Fitting a small helical binder to a DUF6310 protein

The target is a DUF6310 domain-containing protein from Cystobacterineae, possibly just one domain of it. The site takes in a helix, the loop and strand that follow it, and part of another helix nearby.

The target sequence is: MDVFVGGERFDALQVSVRVLWEIKTHQFDSYNDFIRDREIEKEIKQLTKERDAARACGYDFIVGVSSAAHRLALLKQEPTFKIVVTRCKR

The starting design, a 79-residue minibinder, is: QMSEAQRKFEKAKKEFERLLKKGKVSEKALEKLRTLLYRMVNALEEMLDEEDAEEYERQFADLQGEYRRLRAEYERAQQ

Folding the sequences together gives this model.
């Protein structure tokens, strides 16, 4: 489901607690080091824009990832993001 | 009986809390706090498989929250 807030697209909205979610479901752990670093850089840029848009509109922002390694890779670039490890079912 | 990773985390946490007690709200102070969060992340990465790792994750989340509140306060003051 696409949710638009502050000109940015998000995966989900928890209305009662005003939380916007961005979920990363790709298989980060299967990438080589070069692809992984490039993907993290892209994700940090996107997530920063989304966080700023959510904050400007009074929403909390949470990033969901499928592995602890992905969470740590993002936090090593921006330790202020709230990131939870979720299961990527299918 | 603390591991080296736990000692690294505790050192960064103590400095983070010391800076919070000073109450200085400036871009430079916020950068120092962010750097300390970064050091905590590196320590958490080294704690994988340690018995107390979940407790340190909870403490990290609390300190992240303090940073986000302080950043929001700073940005409001800039309007």
């Amino acid at each position: 489901m696409d949710v638009f807030v502050g000109g940015e697209r998000f995966d989900a909205l928890q209305v009662s607690v005003r939380v916007l979610w961005e979920i990363k479901t790709h298989q980060f752990d299967s990438y080589n080091d070069f692809i992984r670093d490039r993907e993290i850089e892209k994700e940090i840029k996107q997530l920063t824009k989304e966080r700023d848009a959510a904050r400007a509109c009074g929403y909390d922002f949470i990033v969901g990832v499928s592995s602890a390694a992905h969470r740590l890779a993002l936090l090593k670039q921006e330790p202020t993001f709230k990131i939870v490890v979720t299961r990527c079912k299918r | 009986q603390m591991s080296e990773a736990q000692r690294k985390f505790e050192k960064a946490k103590k400095e983070f809390e010391r800076l919070l007690k000073k109450g200085k709200v400036s871009e430079k102070a916020l950068e120092k706090l962010r750097t300390l969060l970064y050091r905590m992340v590196n320590a958490l990465e080294e704690m994988l498989d340690e018995e107390d790792a979940e407790e340190y994750e909870r403490q990290f989340a609390d300190l992240q929250g303090e940073y986000r509140r302080l950043r929001a306060e700073y940005e409001r003051a800039q309007q």

The binder faces the site with its second and third helices. Each trial alters the parent, the best design so far, and its substitutions are carried forward only if they improve on it. All structures and binding changes here are computed predictions, not measurements.

The binder's Glu75, on the third helix, forms a salt bridge with the target's Arg55. What does Glu75→Tyr do to binding strength? Predicted strength decreases. Tyrosine finds no lasting contact, although the binder's Gln64 now rests against the target's Thr80. The likely cost is the loss of a negative charge opposite the arginine.

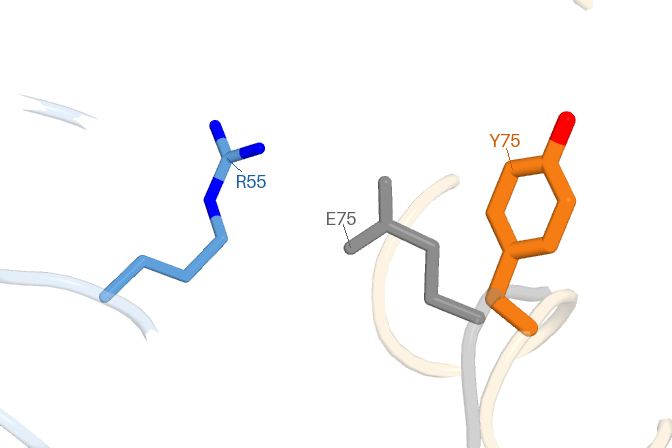
Glu75→Tyr near the target's Arg55, with the old side chain in gray, the new one in orange and target residues in blue. Here and below, any dashes link polar atoms that lie close in one sampled model; a bond that most other predictions lack is treated as absent in the text.

One turn back, the binder's Arg71 only grazes the same Arg55. After Arg71→Lys, does the binder hold the target more or less avidly? Less avidly, the model suggests. Lysine keeps the positive charge but makes no persistent contact. So small a change in contacts does not readily explain the loss.

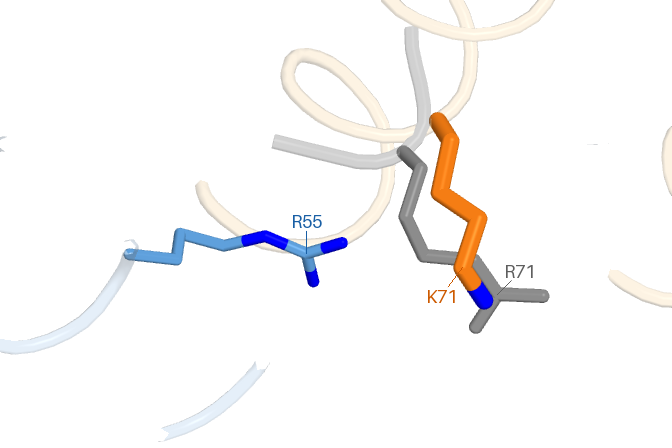
Arg71→Lys in the binder, beside the target's Arg55.

Also on the third helix, Glu57 forms a salt bridge with the target's Arg71, and Gln64 hydrogen-bonds to the target backbone at Pro79 and Phe81. Does binding survive Glu57→Gln/Gln64→Arg intact? No, it is predicted to weaken sharply. The binder can no longer be placed reliably on the target. Both polar attachments change together, so this trial cannot divide the blame.

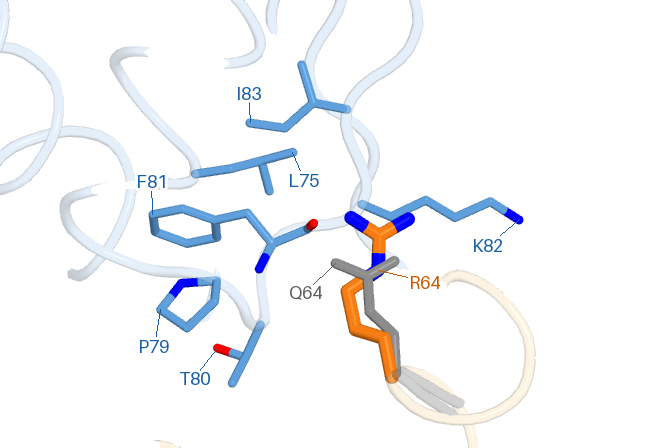
Gln64→Arg, overlaid on the parent's pose, with the target's Leu75 and Pro79 through Ile83.

The binder's Tyr67, on the third helix, lies against Thr80 in the target's loop. Does Tyr67→Leu strengthen binding? No, predicted binding gets weaker. Leucine hardly reaches Thr80. It is hydrophobic, but its shorter, branched shape probably cannot replace the broad face of a ring.

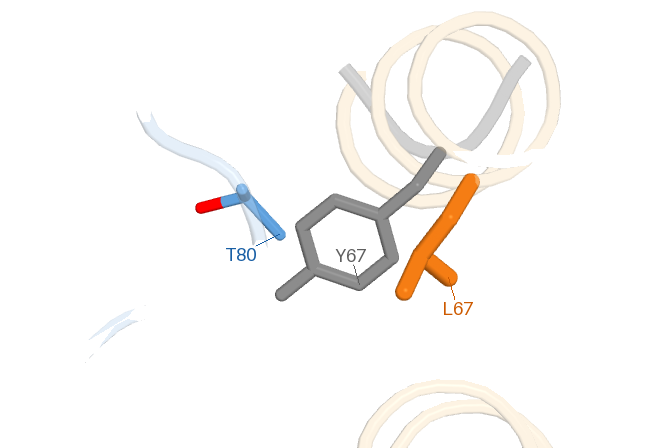
Tyr67→Leu beside the target's Thr80.

Phe60, on the binder's third helix, lightly brushes the target's Arg71, Leu75 and Pro79. Will the target be bound less tightly after Phe60→Tyr? Yes, less tightly, by the model's estimate. Tyrosine hydrogen-bonds to the backbone of Pro79. Elsewhere, the binder's Leu44 and Gln64 meet the target's Leu72 and Thr80, and its Arg68 pairs with the target's Asp60. These gains leave the result unexplained, though stripping water from the new hydroxyl may cost more than its bond repays.

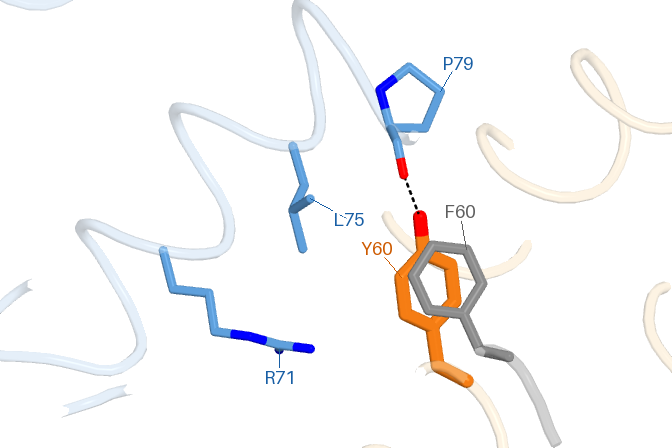
Phe60→Tyr among the target's Arg71, Leu75 and Pro79.

The parent therefore keeps Phe60 and its glancing contacts. How does Phe60→His affect binding strength? Computed strength decreases. Histidine skims the same target residues, and the binder's Leu44 again meets the target's Leu72. The contacts offer no clear cause, but a more polar ring may be a poor neighbor for leucine and proline.

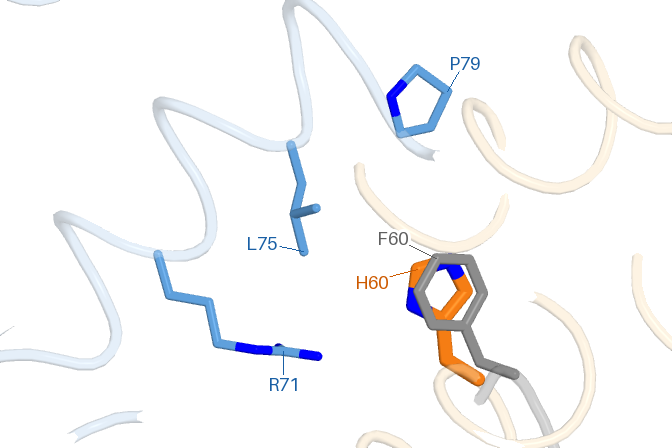
Phe60→His among the target's Arg71, Leu75 and Pro79.

The binder's Glu57 pairs its negative charge with the target's Arg71. Does binding come through Glu57→Gly intact? No, the prediction is a severe weakening. The model finds no dependable arrangement for the complex. Glycine has no side chain to form the salt bridge, and its flexibility may also loosen the helix.

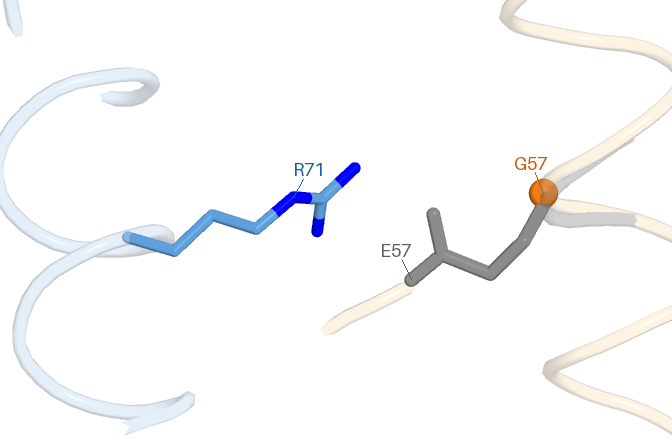
Glu57→Gly, overlaid on the parent's pose, opposite the target's Arg71.

The binder's Gln64 holds the target backbone at Pro79 and Phe81. Does Gln64→Arg alone strengthen binding? No, modelled binding gets much weaker. The binder's placement becomes uncertain even with Glu57 present. Glutamine's amide can both donate and accept hydrogen bonds, whereas the longer arginine side chain only donates, which probably suits this loop poorly.

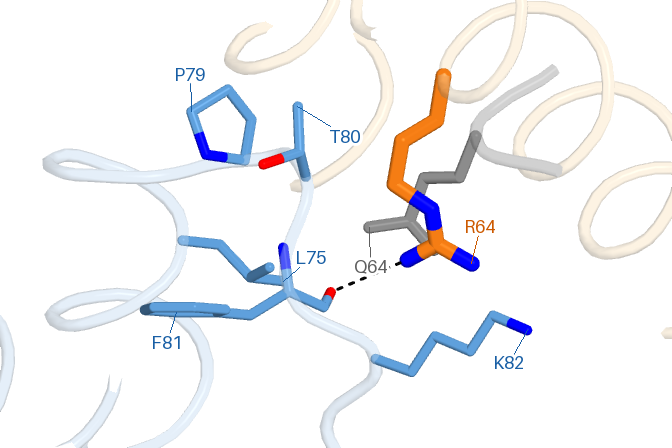
Gln64→Arg with the target's Leu75 and Pro79 through Lys82.

Leu37, on the binder's second helix, rests on the target's Pro79, while Tyr67 covers the neighboring Thr80. Will the target be held less tightly after Leu37→Ile/Tyr67→Phe? Yes, a looser hold is predicted. Both replacements keep their partners, and the binder's Arg68 adds packing against Thr80. The contacts do not account for the decline, and neither substitution can be singled out.

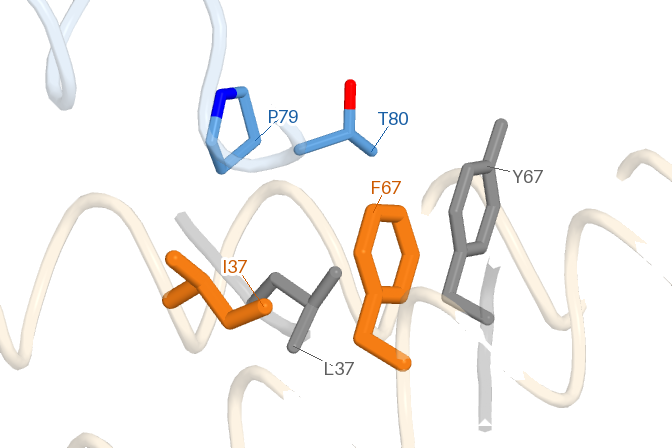
Leu37→Ile/Tyr67→Phe beside the target's Pro79 and Thr80.

Arg68, on the binder's third helix, hydrogen-bonds to the target backbone at Thr80. What is the impact of Arg68→Trp? Predicted binding strength increases, and this design becomes the parent. Tryptophan keeps a hydrogen bond to that backbone while lying against the target's Arg51, Arg55 and Thr80. Arginines often stack well on aromatic rings, and removing a positive charge from their neighborhood probably helps too.

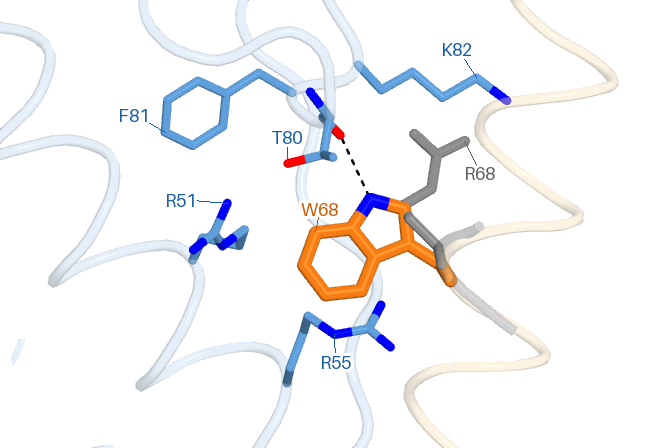
Arg68→Trp with the target's Arg51, Arg55 and Thr80 through Lys82.

In this new parent, the binder's Phe60 sits against the target's Leu75. After Phe60→Trp, is binding more or less avid? Less avid, according to the model. Tryptophan reaches both Leu75 and Pro79, but the binder's Val41 loses its packing with Pro79, as does Glu45 with the target's Leu72. The bulkier ring may be nudging the second helix away.

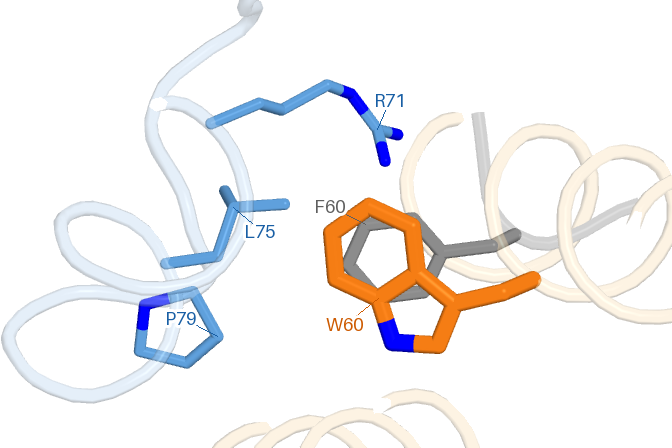
Phe60→Trp among the target's Arg71, Leu75 and Pro79.

The binder's Glu57 still pairs with the target's Arg71, and Gln64 still bonds to the loop backbone. Does binding survive Glu57→Ala/Gln64→Arg intact? No, it weakens greatly in the prediction. Alanine makes no stable contact. Arginine lies along the target's Thr80, Phe81 and Lys82 and bonds to the backbone of Phe81, but the bond to Pro79 is gone. Extra packing apparently cannot replace the lost polar interactions.

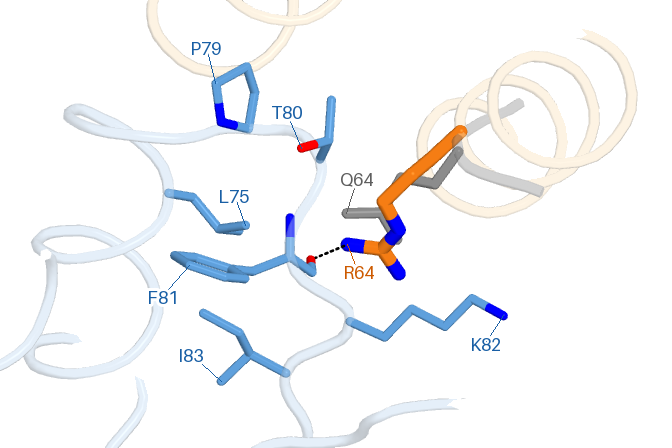
Gln64→Arg with the target's Leu75 and Pro79 through Ile83.

On the binder's second helix, Glu45 touches the target's Leu72 and forms a salt bridge with Lys76. On the third, Ala72 just reaches the target's Arg55. Does Glu45→Lys/Ala72→Gln strengthen binding? No, it is expected to get weaker. Lys45 still touches Leu72 but puts a positive charge close to Lys76, while Gln72 remains marginal. Repulsion is the likelier cause, though the substitutions are not tested separately.

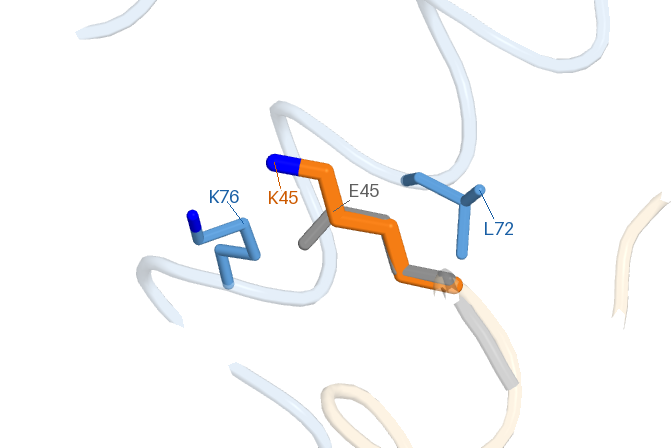
Glu45→Lys beside the target's Leu72 and Lys76.

The parent's Gln64 spans the gap to the target backbone at Pro79 and Phe81. Will the target be bound less tightly after Gln64→Ser? Yes, far less tightly in the model. No trustworthy picture of the complex emerges. Serine can form hydrogen bonds but is probably too short. Taken with the arginine result, this suggests that the position needs both glutamine's length and its chemistry.

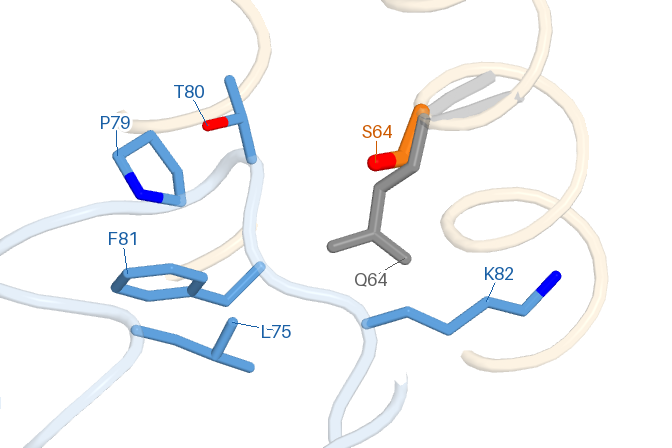
Gln64→Ser, overlaid on the parent's pose, with the target's Leu75 and Pro79 through Lys82.

On the binder's second helix, Tyr38 leans on the target's Lys76 and Pro79, and Asn42 makes faint contact with Lys76. What does Tyr38→Arg/Asn42→Tyr do to binding strength? Computed strength increases, and both substitutions join Trp68 in the parent. Arg38 stays against Pro79 and hydrogen-bonds to the target backbone at Lys76 and Gln77. Tyr42 lies along Lys76, although the binder's Val41 loses its packing with Pro79. Carbonyls exposed at the end of a helix are natural partners for arginine, and a ring suits lysine's hydrocarbon stem, so either substitution or both may contribute.

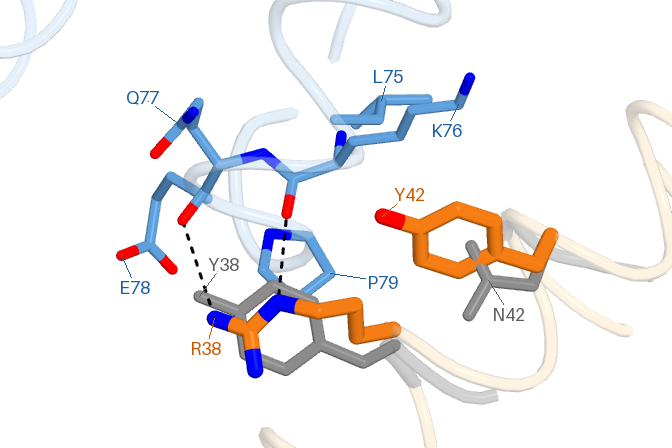
Tyr38→Arg/Asn42→Tyr with the target's Leu75 through Pro79.

The binder's Arg38 now bonds to that helix end and touches Pro79. After Arg38→Lys, is the target bound more or less avidly? Apparently neither, as predicted binding looks unchanged, so arginine stays. Lysine keeps the Pro79 contact without the backbone bonds, and the binder's Arg34 loses its packing with the target's Thr80. Those bonds may therefore matter less than they appear to.

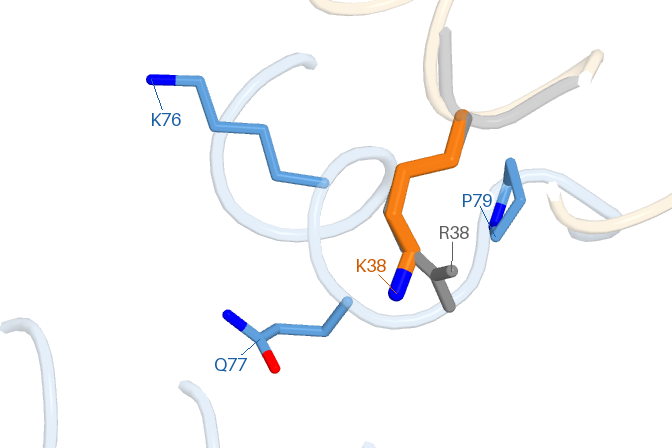
Arg38→Lys beside the target's Lys76, Gln77 and Pro79.

The binder's Glu45 still touches the target's Leu72 and pairs with Lys76, while the binder's Arg71 skims the target's Arg55. Does binding withstand Glu45→Met/Arg71→Ile? No, it is predicted to weaken. Methionine rests against Leu72 and Lys76 without a salt bridge, isoleucine hardly meets Arg55, and the binder's Phe60 settles against the target's Leu75. The missing charge pair is a plausible cause, but the earlier lysine trial suggests that changing position 71 can also carry a cost.

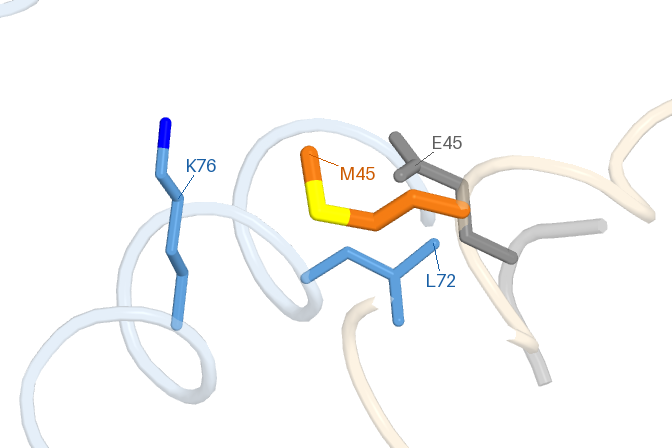
Glu45→Met beside the target's Leu72 and Lys76.

The binder's Ala72 sits at the edge of the interface, in slight contact with the target's Arg55. Does Ala72→Glu strengthen binding? No, modelled binding stays about the same, and alanine is retained. Despite its complementary charge, glutamate forms no salt bridge and only brushes Arg55, perhaps because it remains mostly in water.

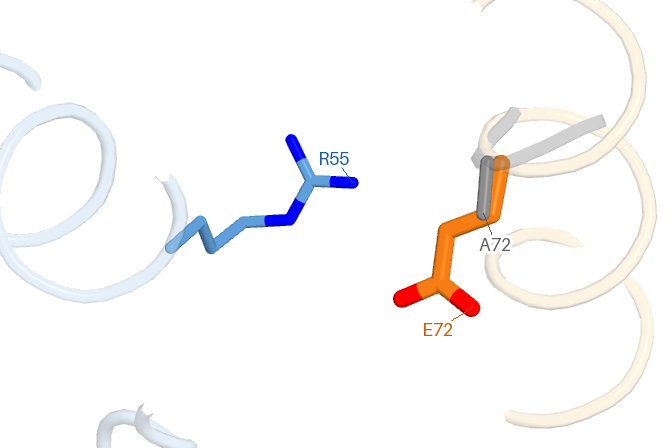
Ala72→Glu near the target's Arg55.

Leu48, in a binder loop, grazes the target's Leu72. Will the target be bound less tightly after Leu48→Met? No, about equally tightly in the prediction, so the parent stands. Flexible methionine makes fuller contact with Leu72, but exchanging one hydrophobic side chain for another here seems to add little.

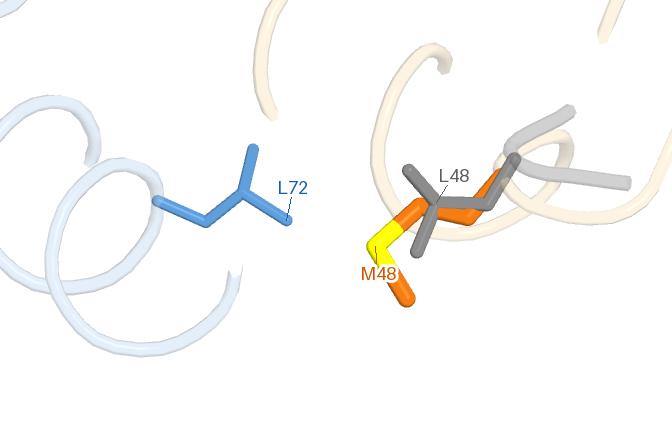
Leu48→Met beside the target's Leu72.

The best design overall carries Tyr38→Arg/Asn42→Tyr/Arg68→Trp and is predicted to bind far better than the starting design, with an interface that is modelled with confidence.

Its sequence is: QMSEAQRKFEKAKKEFERLLKKGKVSEKALEKLRTLLRRMVYALEEMLDEEDAEEYERQFADLQGEYWRLRAEYERAQQ

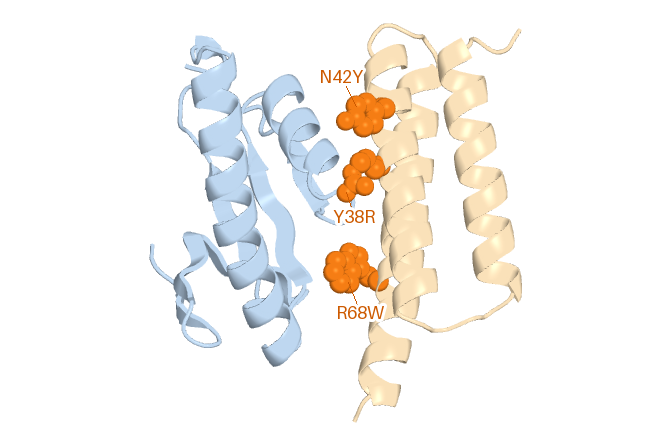
The final complex, with the target in pale blue, the binder in pale orange and the side chains of Tyr38→Arg/Asn42→Tyr/Arg68→Trp as orange spheres.

The predictions favor a binder that grips the backbone of the target's loop and answers the positive charges around it. The most sensitive binder positions tried are Gln64, whose amide reaches the target's Pro79 and Phe81, and Glu57, opposite the target's Arg71. Acidic side chains also appear preferred at binder position 75, facing Arg55, and at 45, facing Lys76, although the evidence for 45 comes only from paired substitutions.

Around these polar contacts, the predictions favor well-fitted rings on the binder: tryptophan at 68 against the target's Arg51, Arg55 and Thr80, tyrosine at 67 against Thr80, and phenylalanine at 60. Tyrosine at 42 does well in combination with arginine or lysine at 38. The binder's Arg34 pairs with the target's Glu78, and its Leu37 and Val41 supply hydrophobic contact with Pro79 and Leu75, though none of these is tested alone.

The changes to avoid, by these predictions, are removing the salt bridges, putting a positive charge at 45, lengthening or shortening the side chain at 64, and making the ring at 60 larger or more polar. Added contacts are not enough in themselves, since several variants gain them and still lose predicted affinity.